# Nanobody design against ThiS

The target is the sulfur carrier protein ThiS from Bacillaceae.

Target sequence: MMIHVNGCQTNVPSDVRTMEQLMHYYELQAKSMIVELNKAIVNKDKYASTSLQNGDCIEFVHFVGGG

Starting nanobody, numbered sequentially: QVQLVESGGGLVQAGDSLRLSCAASGRTDNIKYMGWFRQALGKEREFVAVIRWSNGSSYYTDSVKGRFTISRDNAKNTVYLQMNSLKPEDTAVYYCARWDKKEGSGPVVREVKIYWGQGTQVTVSS

Co-folded model of the target and the binder:
């Protein structure tokens, strides 16, 4: 399956079908993070029920503390 | 220089409403998200709400869903938090937060710096 992550086209295994599975594939355990699917912020409790499709655009944005 | 100025905090009673504002300045064409965190006495700062600057897509922590509404005015570079049905457990210092476009590291995850306001106290008495 072909998707875009942070603007970069990438292929993921065909058994990666949900946002939760994608986050496990990249080893992104639940932390202080904004997750977008096609410019819509995805609620954390919806990660397991959010299906991915060919051509989906995902952004993972991790907070870090700032000044 | 990025600056965030919060206003609108105060002392209210349970069940009341309050509206917070945060005006952003400095490189405001770079704003990707703005949002709100809060810190109660003796606790760590926690996420409350965030809004995507370009399209208004928003996300809330579970404890405030249905009671709080985040909104923005792009022309004024201002984010708002409308807080309805306030409860004593909402008592905290509320901090405005800003994330800018294209700051981060790594091709999979963007690690971005959060710019913080000074905070505004909200106290809800029973």
């Amino acid at each position: 399956m072909m998707i875009h992550v942070n603007g970069c086209q990438t292929n993921v295994p065909s058994d990666v079908r949900t946002m939760e599975q994608l986050m496990h594939y990249y080893e992104l355990q639940a932390k202080s993070m904004i997750v977008e699917l096609n410019k819509a912020i995805v609620n954390k409790d919806k990660y397991a029920s959010t299906s991915l499709q060919n051509g989906d655009c995902i952004e993972f944005v991790h907070f870090v503390g700032g000044g | 220089q990025v600056q965030l100025v919060e206003s609108g905090g105060g002392l209210v009673q349970a069940g009341d409403s309050l509206r917070l504002s945060c005006a952003a300045s400095g490189r405001t064409d770079n704003i990707k998200y703005m949002g709100w965190f809060r810190q109660a006495l003796g606790k760590e700062r926690e996420f409350v709400a965030v809004i995507r600057w370009s399209n208004g897509s928003s996300y809330y922590t579970d404890s405030v869903k249905g009671r709080f509404t985040i909104s923005r005015d792009n022309a004024k570079n201002t984010v708002y938090l409308q807080m309805n049905s306030l409860k004593p457990e909402d008592t905290a210092v509320y901090y405005c937060a800003r994330w800018d476009k294209k700051e981060g590291s790594g091709p999979v995850v963007r690690e971005v710096k959060i710019y913080w306001g000074q905070g505004t106290q909200v106290t809800v008495s029973s």

All structures and outcomes here are computed predictions, with nothing measured in a laboratory.

## Trial 1

Problem: Is predicted binding tighter or looser after Y33V and S57H?

Solution: Far looser. In the starting binder, Tyr33 in CDR1 lies against target Ile34, Glu36 and Ile41 and hydrogen-bonds to Glu36, while Ser57 in CDR2 bonds to the target's Ile41 backbone. The variant has no reliable pose. Valine may be too short or histidine too bulky, but their effects cannot be separated.

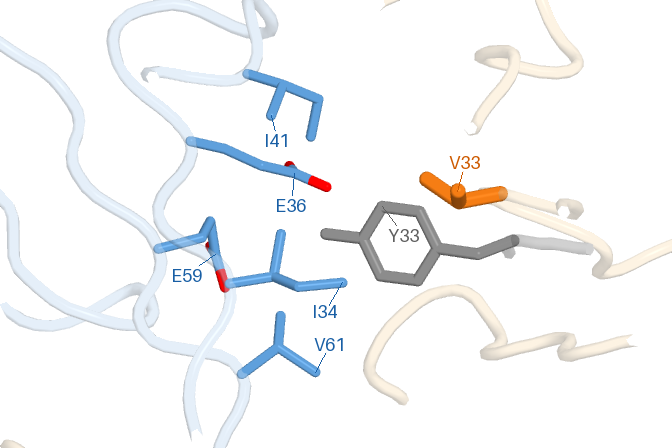
Y33V near target Ile34, Glu36 and Ile41, with the old side chain gray, the new one orange and target residues blue. In every panel, a dashed line is a polar contact in that particular model; some don't hold up in repeat predictions, and the text doesn't count them.

## Trial 2

Problem: Is there any binding benefit from S57A, P107I, V112E and I114N?

Solution: None; they are a large predicted liability, with no dependable pose. In the binder's CDR3, Pro107 only grazes the target, but Val112 and Ile114 rest on target Val61 and Phe63, respectively. Polar replacements plausibly suit that nonpolar surface poorly, and binder Ala57 lacks serine's bonding hydroxyl.

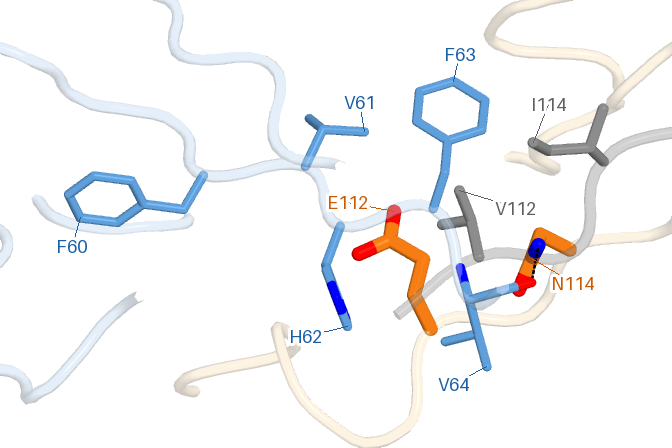
V112E and I114N beside target Phe60 through Val64.

## Trial 3

Problem: Is V50F with V112K a gain or a loss for binding?

Solution: A large predicted loss, leaving the binder's placement uncertain. Its Val50 in CDR2 only brushes target Ile34 and Ile41, yet phenylalanine might crowd them. Lysine at 112 could also bring an unwelcome charge against target Val61.

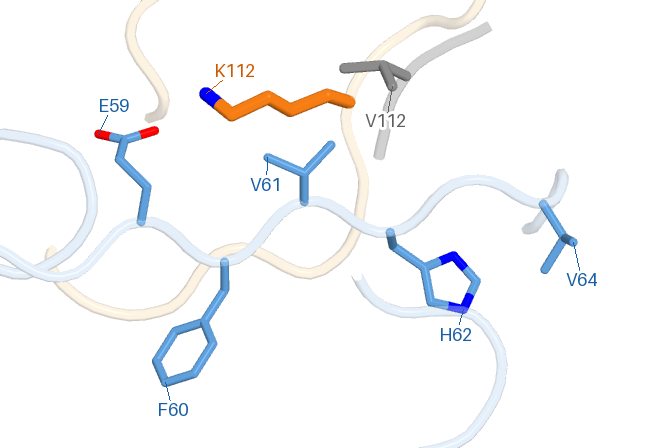
V112K near target Val61, His62 and Val64.

## Trial 4

Problem: How does a variant with W99I and V112A bind compared with the working design, still the starting sequence?

Solution: It is predicted to bind far more tightly and becomes the working design. In CDR3, Trp99 lies against target Ile34 and Phe63, whereas Ile99 only skims Ile34. Binder Ala112 keeps its backbone bond with target His62, gives up Val61 and Val64, and meets Phe63.

Binder Lys32 gains a salt bridge to target Glu36, and binder Lys101 reaches target Glu59 and Val61, although some other CDR3 packing disappears. Smaller nonpolar side chains may let the loop settle better, but neither replacement can take sole credit.

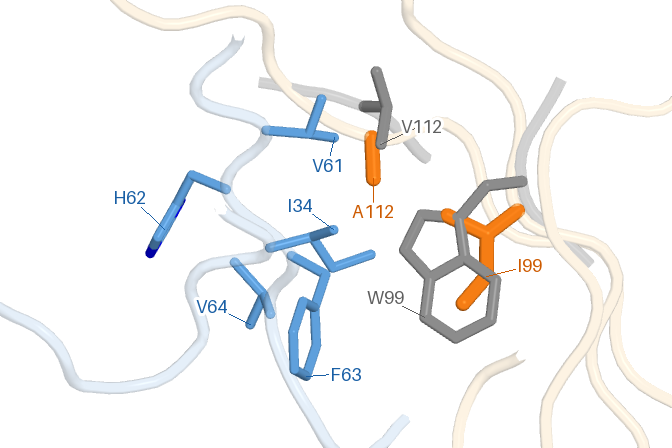
V112A and W99I near target Ile34, His62 and Phe63.

## Trial 5

Problem: What does E111Y do to affinity?

Solution: It lowers predicted affinity. Glu111 in CDR3 touches and hydrogen-bonds to target His62; tyrosine keeps only the touch. Binder Lys32 and Lys101 lose their recently gained salt bridges, while binder Arg110 gains one to target Glu59. The cost may lie in the missing bond or these wider shifts.

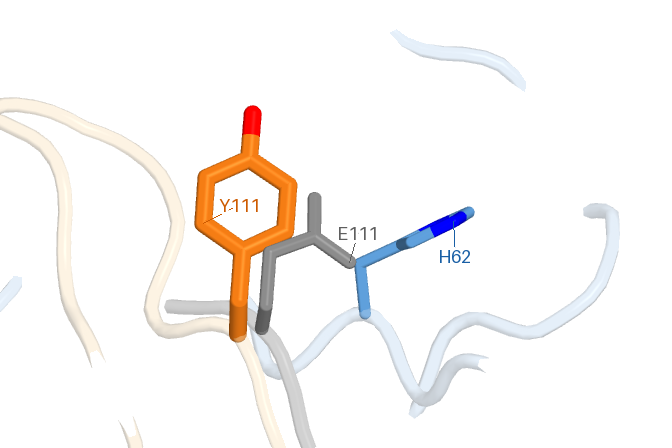
E111Y beside target His62.

## Trial 6

Problem: Tighter or looser binding after S57I and E111T?

Solution: Far looser in the prediction, and no trustworthy pose emerges. Isoleucine's side chain cannot reproduce the bond from binder Ser57 to the target's Ile41 backbone, and threonine at 111 may fall short of target His62. Either could contribute.

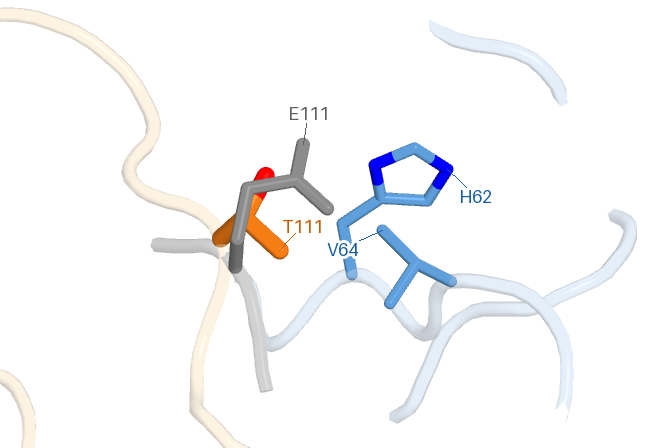
E111T near target His62 and Val64.

## Trial 7

Problem: Do N55Y and R110K bring any binding benefit?

Solution: No, they are a predicted liability. Asn55 in CDR2 hydrogen-bonds to the target's Lys39 backbone, whereas tyrosine merely leans on that residue. Binder Lys110 preserves arginine's contact with target Asn6 and its backbone bonds with Phe60 and His62, making position 55 the likelier cause.

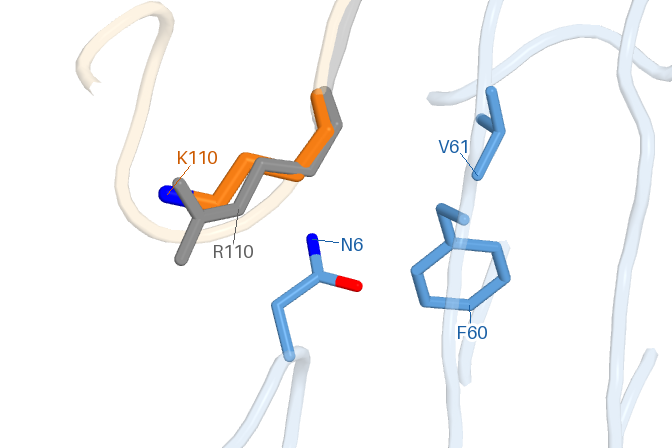
R110K near target Asn6, Phe60 and Val61.

## Trial 8

Problem: Is K32V a gain or a loss for binding?

Solution: Seemingly neither; the prediction is a wash, and Lys32 stays. This CDR1 lysine forms salt bridges with target Glu36 and Glu59, while valine makes no lasting contact. The bridges may barely repay the cost of drawing their charges out of water.

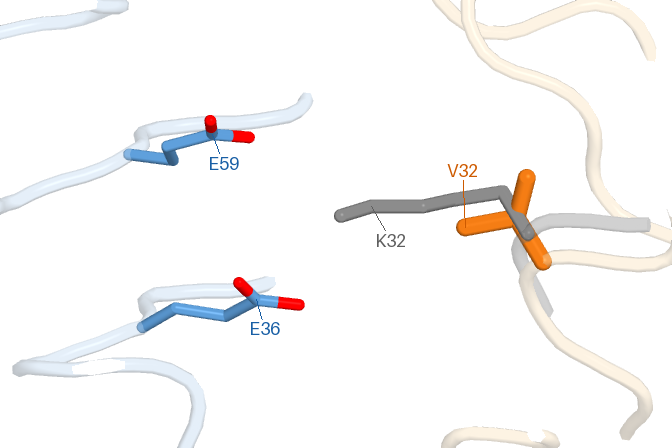
K32V near target Glu36 and Glu59.

## Trial 9

Problem: How does binding with S57R and S58A compare with the working design?

Solution: It is predicted to be far weaker, with no convincing pose. Binder Ser58 hardly reaches target Ile41 and Asn43, so suspicion falls on position 57, where a long arginine probably cannot mimic serine's close bond to the target backbone.

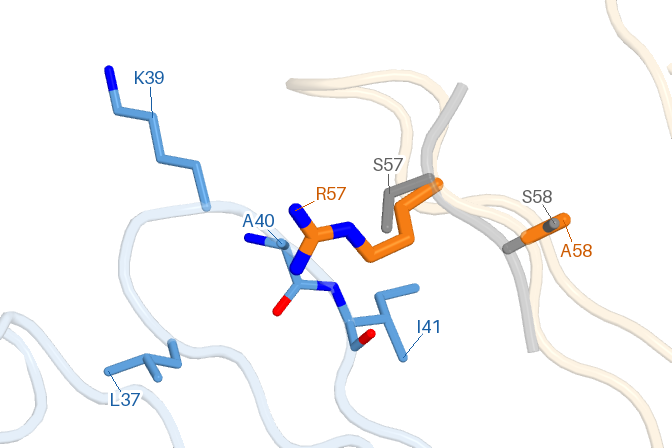
S57R and S58A, laid onto the earlier design's pose, near target Lys39, Ala40 and Ile41.

## Trial 10

Problem: What do Y33F and Y59F do to affinity?

Solution: They sharply lower predicted affinity and leave the pose unresolved. Both keep the ring and remove the hydroxyl. Binder Tyr33 hydrogen-bonds to target Glu36, whereas Tyr59 in CDR2 simply rests on target Ile41 and Asn43, so the hydroxyl at 33 is probably the greater loss.

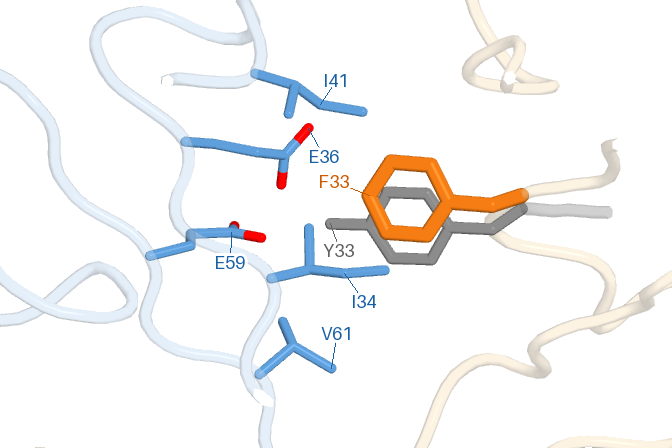
Y33F near target Ile34, Glu36 and Ile41.

## Trial 11

Problem: Is binding tighter or looser after Y33N and V109Y?

Solution: Far looser, as modelled. Binder Asn33 still bonds to target Glu36 but loses the ring's packing, and neighbouring Lys32 loses its salt bridges. Tyr109 in CDR3 keeps valine's contacts with target Leu28, Met33 and His62, adding Lys31 and Phe60. A hydrogen bond alone may be insufficient at 33, though bulk at 109 could also hurt.

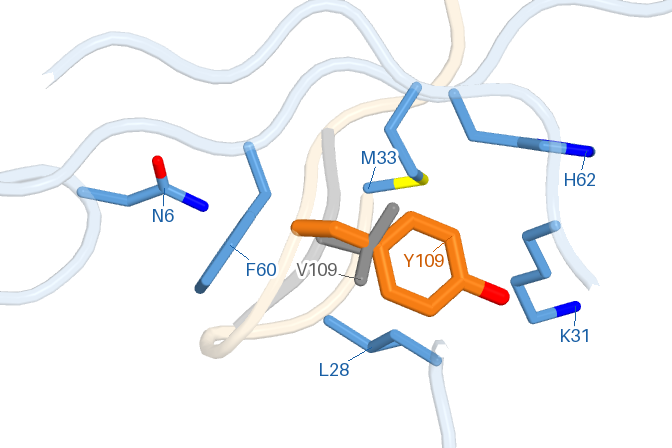
V109Y among target Leu28, Lys31, Met33, Phe60 and His62.

## Trial 12

Problem: Is there any binding benefit from Y59A?

Solution: Yes, a predicted benefit, and it joins the working design. Alanine still meets target Ile41 and Asn43. Binder Val50 and Arg52 now also press against Ile41, and the backbone of binder Tyr60 bonds to Asn43. Removing the ring apparently lets CDR2 sit closer.

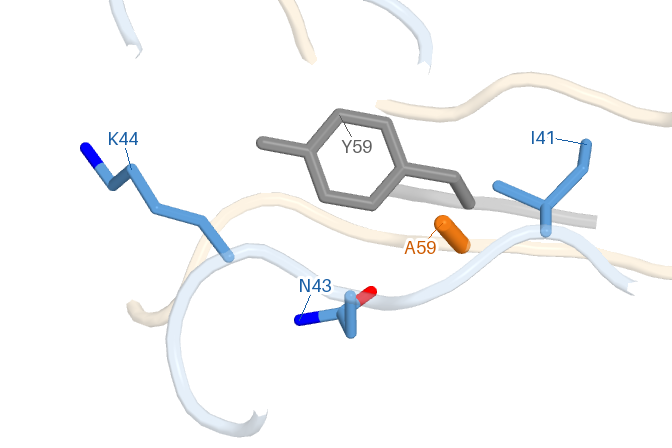
Y59A near target Ile41, Asn43 and Lys44.

## Trial 13

Problem: Would you call V108K a gain or a loss for binding?

Solution: Neither, by prediction, so valine stays. Lysine at this CDR3 position keeps the backbone bond to target Asn6 and the contact with Tyr26, losing Phe60. Its hydrocarbon stem may partly stand in for valine.

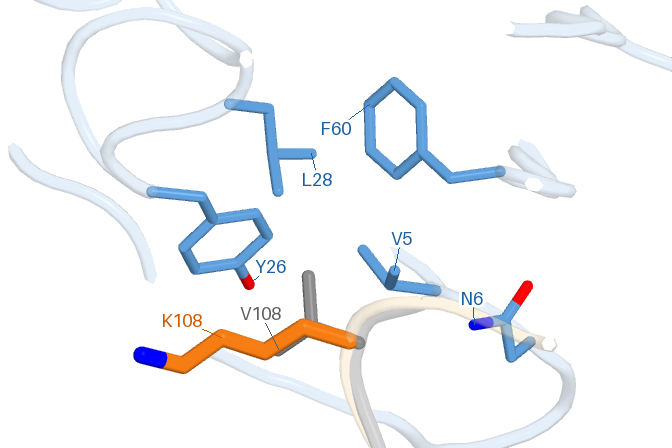
V108K near target Asn6, Tyr26 and Phe60.

## Trial 14

Problem: How does the K113T variant bind relative to the working design?

Solution: It is expected to bind about as well and is not kept. Neither side chain at this CDR3 position steadily engages the target, which may explain the indifference, although the loop's hydrogen bonds to target Asn6 rearrange.

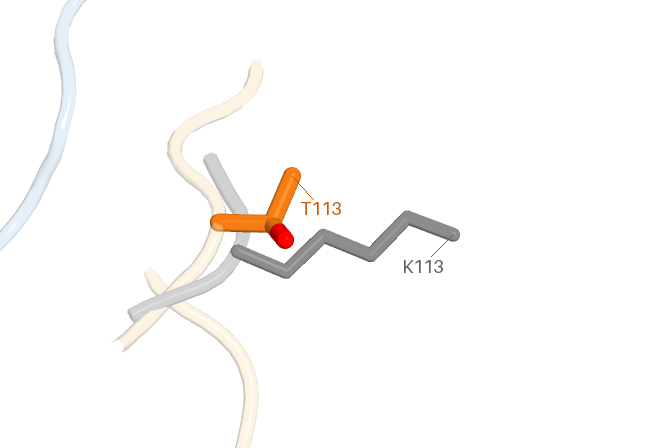
K113T, with no target residue close enough to draw.

## Trial 15

Problem: What do V108R, R110N, E111Y and K113T together do to affinity?

Solution: They raise predicted affinity, and all enter the working design. Binder Asn110 keeps the backbone pairing with target Phe60 and His62, trading arginine's bond to the Asn6 backbone for one to Glu59. Binder Arg108 holds target Asn6 and Tyr26 but loses Phe60. Binder Tyr111 again forfeits the bond to target His62, and binder Thr113 just brushes target Val64 and Gly66.

The new bond may help, but no replacement is isolated here. E111Y alone is unfavorable in an earlier design, so context seems to matter.

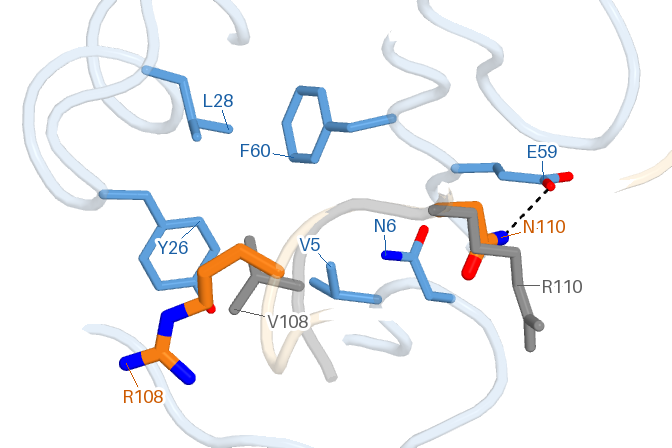
R110N and V108R near target Asn6, Tyr26, Glu59 and Phe60.

## Trial 16

Problem: Tighter or looser binding after S58T and P107G?

Solution: Neither, really; predicted binding holds steady and the working design stands. Binder Thr58 skims target Ile41 as serine does, and binder Gly107 grazes target Asn6 where proline has no steady contact. Both positions appear peripheral.

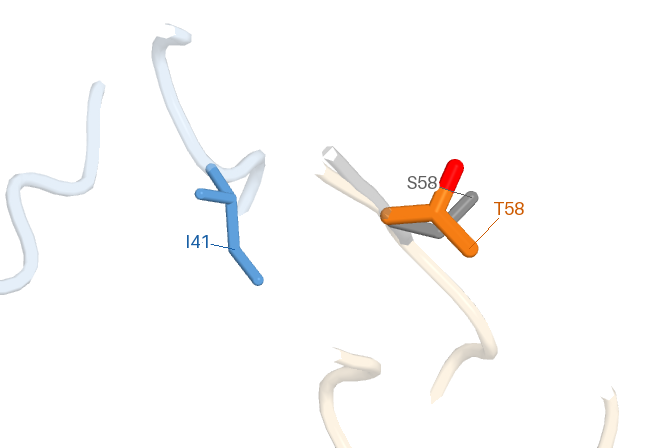
S58T beside target Ile41.

## What this target wants from a binder

The best design comes from trial 15 and is predicted to bind far better than the start. It carries Y59A, W99I, V108R, R110N, E111Y, V112A and K113T.

Final sequence: QVQLVESGGGLVQAGDSLRLSCAASGRTDNIKYMGWFRQALGKEREFVAVIRWSNGSSAYTDSVKGRFTISRDNAKNTVYLQMNSLKPEDTAVYYCARIDKKEGSGPRVNYATIYWGQGTQVTVSS

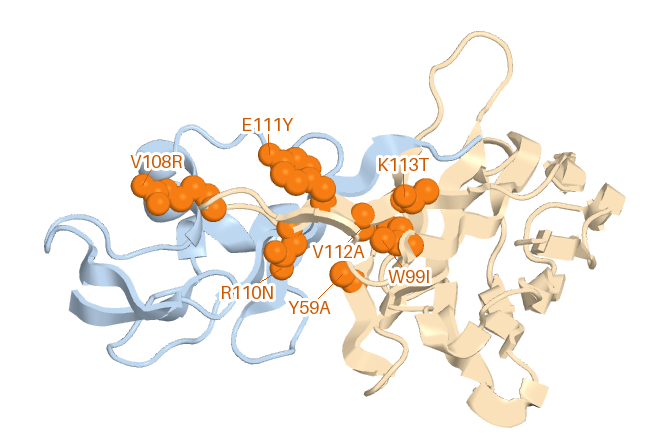
The final complex, with the target pale blue, the binder pale orange and side chains that differ from the start as orange spheres.

The predictions favor a CDR3 that pairs its backbone at 110, 112 and 114 with the target stretch from Phe60 to Gly66. Nonpolar side chains support it: binder Val109 meets target Leu28 and Phe60, while binder Ile99 and Ile114 cover target Phe63. Modest size at 99 and 112 is favored as a pair, and asparagine at 110 offers a bond to target Glu59.

Around target Ile34 to Asn43, the predictions favor keeping binder Tyr33 with both ring and hydroxyl, Arg52 opposite target Glu36, and the small hydrogen-bonding Asn55 and Ser57. Alanine is preferred to tyrosine at 59. Binder positions 32, 108 and 113 tolerate the single replacements tried.

They disfavor variants that put a charge at binder position 112 or replace Tyr33, Asn55 or Ser57, although each of these warnings is inferred from combined replacements.